The target is a helix-turn-helix domain-containing protein from an unclassified Acinetobacter.

Target sequence: MPRIVSIHLNPVEQKQLIDLTKHAAHWRERQRAQTILWLSEGKTVAEVAKLQSRIPETIRLQRRHWQLYQFESIQEGHRSGRPSVLTIALN

Starting nanobody binder, numbered sequentially: QVQLVESGGGLVQPGGSLRLSCAASRSFDRFLAMGWYRQAPGKERESVASHTIDGRTRYADSVKGRFTISRDNAKNTVYLQMNSLKPEDTAVYYCTTVSEETEDQSWGQGTQVTVSS

Predicted starting complex, target first:
């Protein structure tokens, strides 16, 4: 059974994500931070997708980007230099 | 800013088949996901099928084994093959995409599917 299904946050990460949901300048950064927080609290992808008015695929991608890049995955503007999900999945 | 055009909806008898198409305009290098949702009168919009950039497909439990999503990259088109249609499949079917670059979500206007005797 895989152990990496859920997101685990230490207290520092949790506090920083909460701060981002409240104070990040870009709405996408706030949305991404909220996604990670809700997943770490045990909400399902489907529940988060409904709460955010997004399709579940977006939530799954945001979870995967967090697993790979942590706080860099939240930032707006730095995403254009990242490898695509397809490239990462093949490697 | 991506334009999505659905086609292939209509009236069909139970047990019949339809193939929906969704053509996307050229506005992004890649789509993170392309998929189909449906909304019946008085119900919430629900996921039907999706195809992600990594090649994975997903289906709602109610349509597994009956519906198949596929993609033609050369035409920027996604399809939904619907077999063994049931009256409960009656809904407006929407195509949606998510841009990899911006995570912007786009929706088509929808195509009506009616399964009735």
């Amino acid at each position: 059974m895989p152990r990496i299904v859920s997101i685990h946050l230490n207290p520092v990460e949790q506090k920083q994500l909460i701060d981002l949901t409240k104070h990040a300048a870009h709405w996408r950064e706030r949305q991404r931070a909220q996604t990670i927080l809700w997943l770490s609290e045990g909400k399902t992808v489907a529940e988060v997708a409904k709460l955010q008015s997004r399709i579940p695929e977006t939530i799954r991608l945001q979870r995967r980007h967090w697993q790979l890049y942590q706080f860099e995955s939240i930032q707006e503007g730095h995403r254009s230099g990242r490898p695509s999900v397809l490239t990462i999945a093949l490697n | 800013q991506v334009q999505l055009v659905e086609s292939g909806g209509g009236l069909v008898q139970p047990g019949g088949s339809l193939r929906l198409s969704c053509a996307a305009s050229r506005s992004f290098d890649r789509f993170l996901a392309m998929g189909w949702y449906r909304q019946a009168p008085g119900k919430e919009r629900e996921s039907v099928a999706s195809h992600t950039i990594d090649g994975r497909t997903r289906y709602a439990d109610s349509v597994k084994g009956r519906f198949t999503i596929s993609r033609d990259n050369a035409k920027n088109t996604v399809y939904l093959q619907m077999n063994s249609l049931k009256p409960e499949d009656t809904a407006v079917y929407y195509c949606t995409t998510v841009s990899e670059e911006t995570e912007d979500q786009s929706w088509g206007q929808g195509t009506q599917v009616t399964v009735s005797s």

All structures and outcomes described here are model predictions, and none has been measured experimentally.

## Step 1: Position 50

What does Ser50→Gly do in the binder's CDR2 loop? Predicted affinity falls, so the starting design remains the baseline. Serine packs against target Glu57 and hydrogen-bonds to it. Glycine has no hydroxyl to offer, a plausible cause, although the variant cannot be placed reliably on the target.

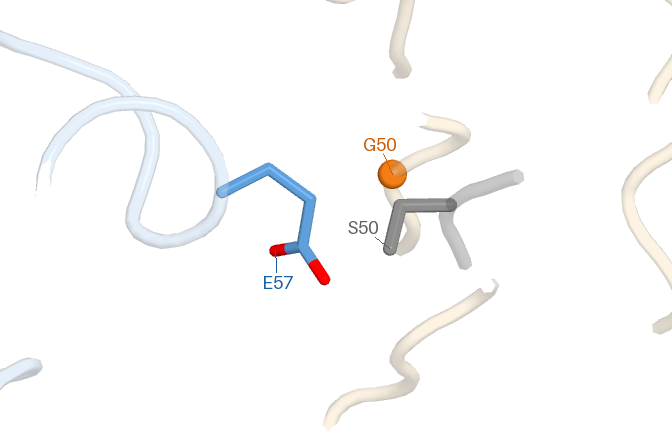
Ser50→Gly beside target Glu57, with the old side chain in gray, the new in orange and the target in blue. These views use one predicted model apiece and draw its polar contacts as dashes; some don't hold up in repeat predictions, and the text doesn't count them.

## Step 2: Position 105

How does Gln105→Glu in CDR3 fare? Predicted affinity rises sharply, making this the baseline. Like glutamine, glutamate rests against target Ile55 and hydrogen-bonds to its backbone. It adds a hydrogen bond to target Thr58, plus packing and a salt bridge with target Arg54. A negative charge of similar size seems to suit this spot, though the binder also shifts and its Thr52 leaves target Glu57.

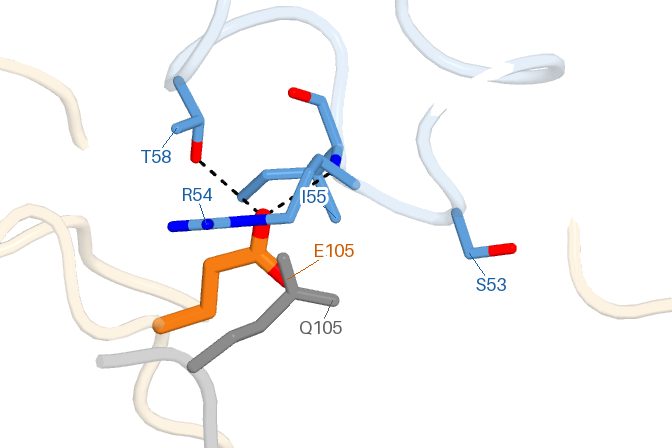
Gln105→Glu with target Ser53, Arg54, Ile55 and Thr58.

## Step 3: Position 29

What follows from Asp29→Tyr in CDR1? Predicted affinity is about the same, and the baseline stays. Neither the small acid nor the large ring makes steady contact with the target, which probably explains the indifference.

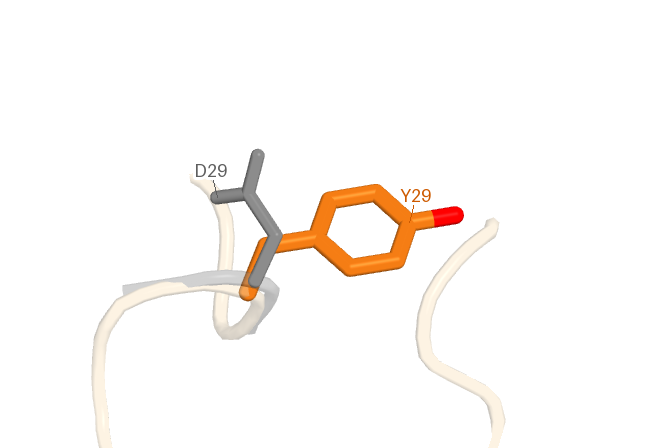
Asp29→Tyr, with no target residue near enough to draw.

## Step 4: Position 100

What happens with Glu100→Ser in CDR3? The replacement is predicted to destabilize the complex and is dropped. Glutamate lies against target Ser84 and Val85, hydrogen-bonding to the former and to the backbone of the latter. Serine, apparently too short to do this, only grazes target Arg79. The binder shifts, bringing its Val98 against target Leu61.

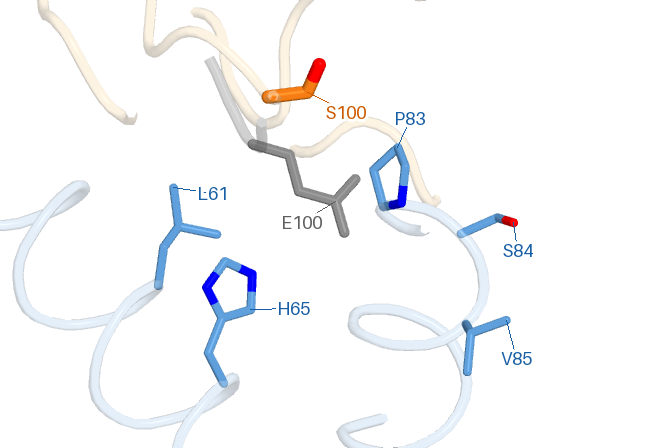
Glu100→Ser with target Leu61, His65, Ser84 and Val85.

## Step 5: Positions 32 and 98

How do Leu32→Val in CDR1 and Val98→Ile in CDR3 fare together? They are predicted to stabilize the complex, and both enter the baseline. Each keeps its target partners: Leu61 for position 32, and Ile55, Glu57 and Thr58 for position 98. A closer hydrophobic fit is plausible, but this step cannot credit either replacement alone.

Elsewhere, binder Thr96 gains packing with target Ile55, while binder Ser50 leaves target Glu57. Target Arg54 loses a backbone hydrogen bond with binder Glu103 and its salt bridge with binder Glu105, suggesting that this bridge is dispensable.

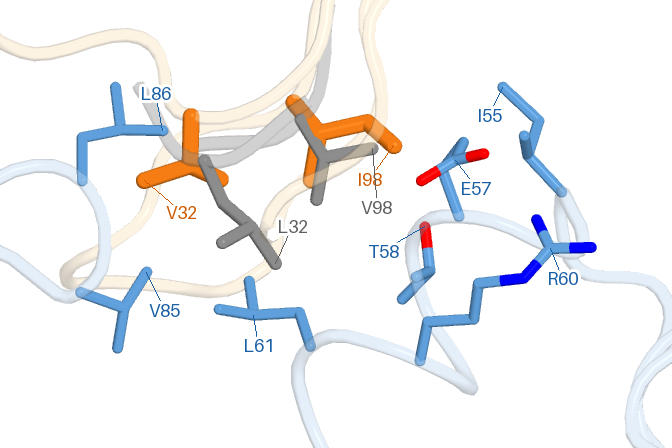
Leu32→Val and Val98→Ile with target Ile55, Glu57, Thr58 and Leu61.

## Step 6: Positions 30 and 100

What about Arg30→Asp in CDR1 with Glu100→Asp in CDR3? Predicted affinity falls, and neither is kept. Arginine hydrogen-bonds to the backbone of target Arg82, whereas Asp30 finds no steady partner. The shorter acid at 100 still touches target Val85, but trades its hydrogen bonds to target Ser84 and Val85 for one to His65. Either replacement, or both, could be responsible.

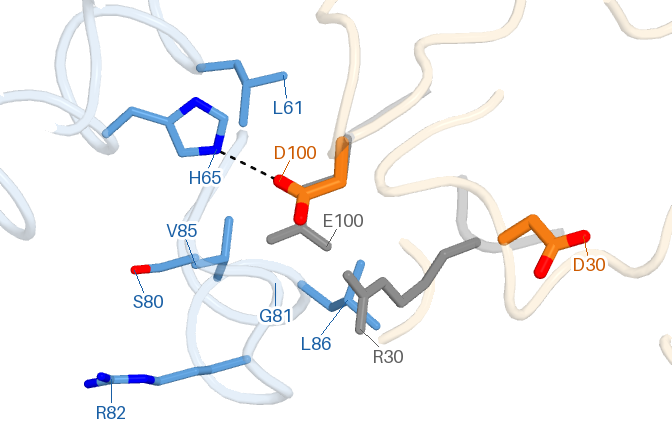
Arg30→Asp and Glu100→Asp with target His65, Arg82 and Val85.

## Step 7: Position 53

How does the complex respond to Ile53→Pro in CDR2? It is predicted to be less stable, so isoleucine stays. Isoleucine only brushes target Leu86, while proline settles against target Leu61. Although some other contacts form, binder Val32, Ala33 and Thr96 all lose their packing. Proline's rigid ring may reshape the loop at their expense.

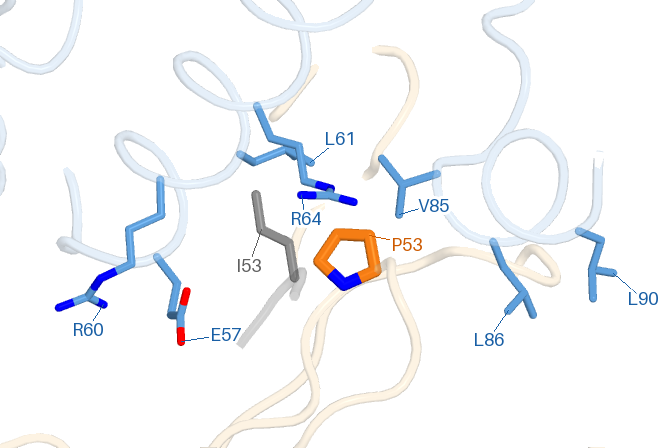
Ile53→Pro with target Glu57, Leu61 and Leu86.

## Step 8: Position 32

What does Val32→Asn bring to CDR1? Predicted affinity falls, and valine remains. Both residues touch target Leu61, but a polar amide is probably a poorer partner for that hydrocarbon side chain. The binder also moves: its Ala33 leaves target Glu57, and its Glu100 exchanges some contacts with target Ser84 and Val85 for a hydrogen bond to His65.

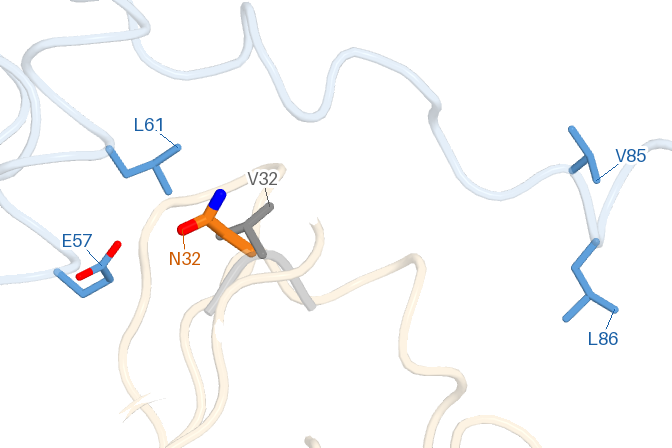
Val32→Asn with target Glu57, Leu61 and Val85.

## Step 9: Position 103

Where does Glu103→His in CDR3 lead? Predicted affinity falls steeply, and the baseline stands. Glutamate forms salt bridges with target Arg32 and Arg79, fits against target Leu61, Gln62 and His65, and hydrogen-bonds to the last two. The variant has no dependable modelled placement, but a mostly neutral histidine is unlikely to satisfy two arginines.

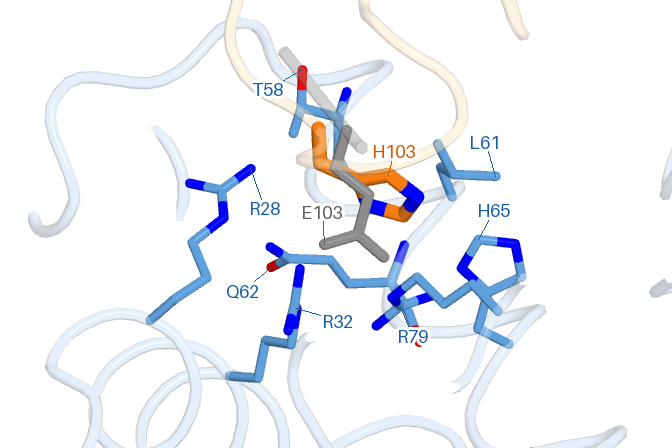
Glu103→His laid onto the earlier design's pose, with target Arg32, Gln62, His65 and Arg79.

## Step 10: Position 33

What comes of Ala33→Tyr in CDR1? Predicted affinity rises, and tyrosine joins the baseline. Alanine touches only target Glu57, while tyrosine also reaches target Ile55, probably burying more nonpolar surface. Meanwhile, binder Arg58 and Thr96 lose their packing, and the backbone hydrogen bond of binder Thr102 moves from target Arg28 to Arg32.

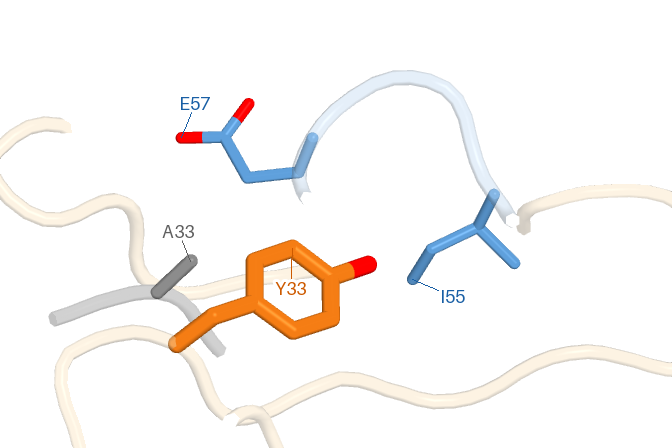
Ala33→Tyr with target Ile55 and Glu57.

## Step 11: Position 104

How does Asp104→Glu in CDR3 compare? Predicted affinity holds roughly level, and aspartate stays. Both acids form a salt bridge with target Arg28, whose long, flexible side chain seems to accommodate either length.

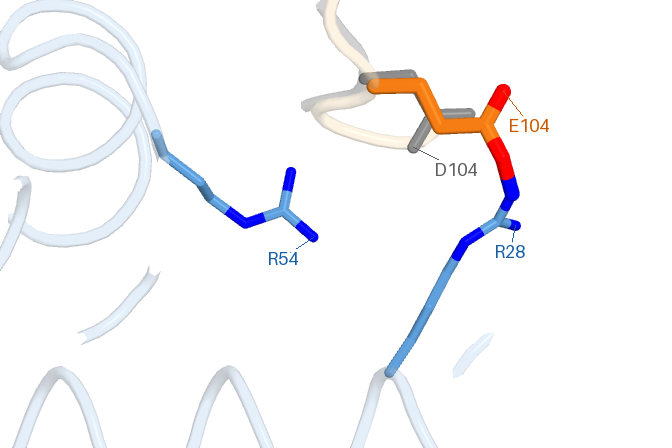
Asp104→Glu with target Arg28 and Arg54.

## Step 12: Positions 54 and 55

What do Asp54→Leu and Gly55→His do in CDR2? The pair is predicted to destabilize the complex and is set aside. Neither original residue has a steady target contact, nor does the histidine. Leucine meets target Ala89, and binder Ile53 gains packing with target Leu86. These added contacts do not explain the decline.

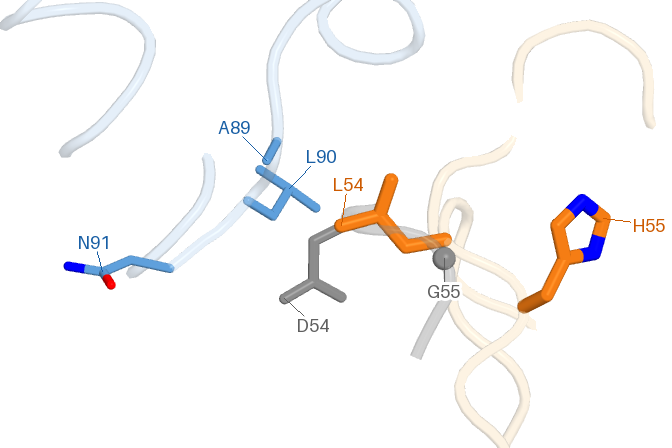
Asp54→Leu and Gly55→His with target Ala89, Leu90 and Asn91.

## Step 13: Position 98

What if Ile98→Val restores the original CDR3 residue? Predicted affinity falls, so isoleucine is retained. Isoleucine spans target Ile55, Glu57 and Thr58, while valine now reaches only Ile55, and binder Thr52 loses target Glu57. This isolates one replacement from step 5 and suggests that the extra carbon fills useful space, at least with binder Tyr33 present.

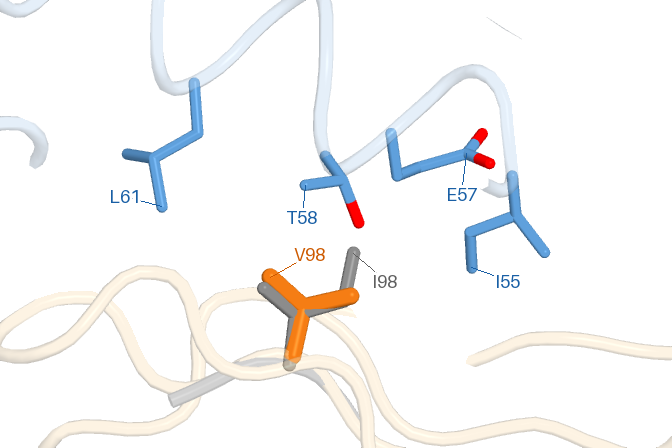
Ile98→Val with target Ile55, Glu57 and Thr58.

## Step 14: Position 103

What is the effect of Glu103→Gly in CDR3? It is predicted to destabilize the complex greatly, and is not adopted. Glycine merely skims target Thr58 and Leu61, and the binder shifts. The likely cost is the loss of glutamate's salt bridges to target Arg32 and Arg79 and its hydrogen bonds to Gln62 and His65.

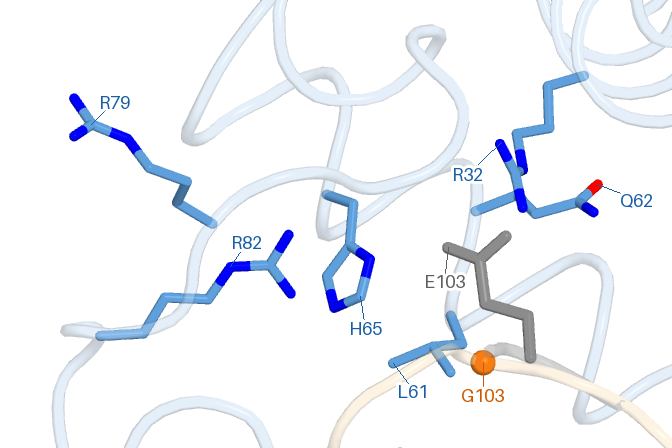
Glu103→Gly with target Arg32, Leu61, Gln62, His65 and Arg79.

## Step 15: Position 101

How does Glu101→Ala in CDR3 turn out? Predicted affinity hardly moves, leaving the baseline in place. Glutamate makes only glancing contact with target Arg79, and alanine forms a backbone hydrogen bond with it. This acid appears to contribute little, despite the positive charge nearby.

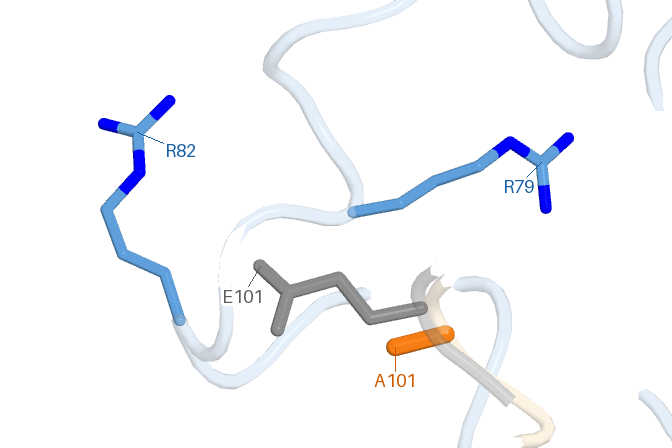
Glu101→Ala with target Arg79 and Arg82.

## Step 16: Position 101

And Glu101→Asp at the same site? Predicted affinity is essentially unchanged, and glutamate stays. Where glutamate brushes target Arg79, aspartate brushes both Arg32 and Arg79. Neither forms a salt bridge, which may be why length matters little.

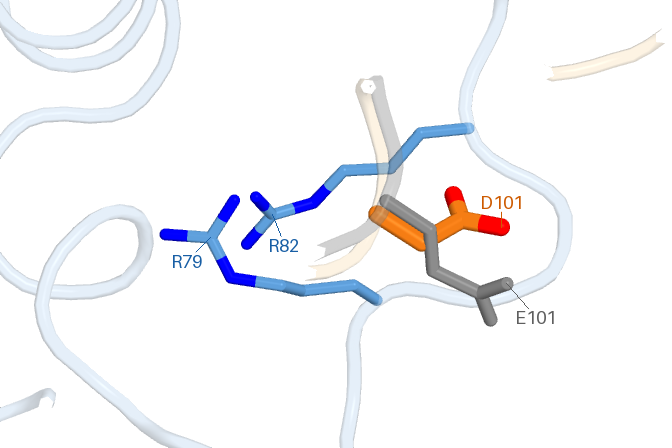
Glu101→Asp with target Arg79 and Arg82.

## Step 17: Position 103

What results from Glu103→Trp in CDR3? Predicted affinity falls a long way, so glutamate remains. Tryptophan preserves the packing with target Leu61, Gln62 and His65 and makes a backbone hydrogen bond to target Arg54 as the binder shifts. However, glutamate's salt bridges and hydrogen bonds disappear. Taken with histidine and glycine, this suggests that the site depends on the carboxylate and that bulk cannot substitute.

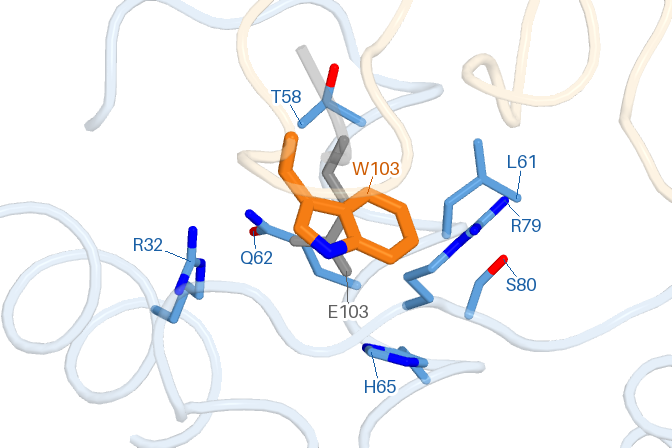
Glu103→Trp with target Arg32, Leu61, Gln62, His65 and Arg79.

## What this target favors

The best design overall is: QVQLVESGGGLVQPGGSLRLSCAASRSFDRFVYMGWYRQAPGKERESVASHTIDGRTRYADSVKGRFTISRDNAKNTVYLQMNSLKPEDTAVYYCTTISEETEDESWGQGTQVTVSS

It carries Leu32→Val, Ala33→Tyr, Val98→Ile and Gln105→Glu. Its predicted affinity is far above that of the starting design, and its interface is modelled with moderate confidence.

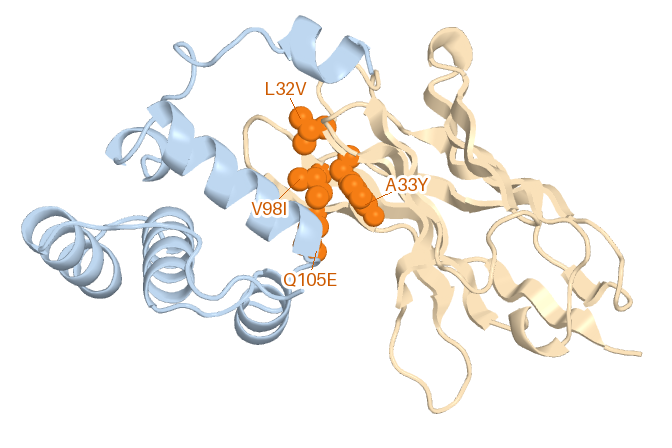
The final complex, with the target pale blue, the binder pale orange and side chains that differ from the start as orange spheres.

The predictions favor well-placed acids in the binder's CDR3. Glu103 bridges target Arg32 and Arg79, and Glu105 sits against target Arg54, Ile55 and Thr58. Glutamate is preferred to serine at 100, beside target Val85, while either acid at 104 pairs with target Arg28.

They also favor close packing around target Ile55 and Glu57, supplied by the binder's aromatic Tyr33 and branched Ile98. Framework Tyr37 and Trp107 cover target Ile55 too, although neither is varied here. Against target Leu61, a nonpolar residue at binder position 32 looks preferable.

The models argue most strongly against replacing binder Glu103 with an uncharged residue. They also disfavor glycine at 50, proline at 53 and asparagine at 32. Binder positions 29 and 101, which have little or no target contact, tolerate the replacements tried but offer no predicted gain.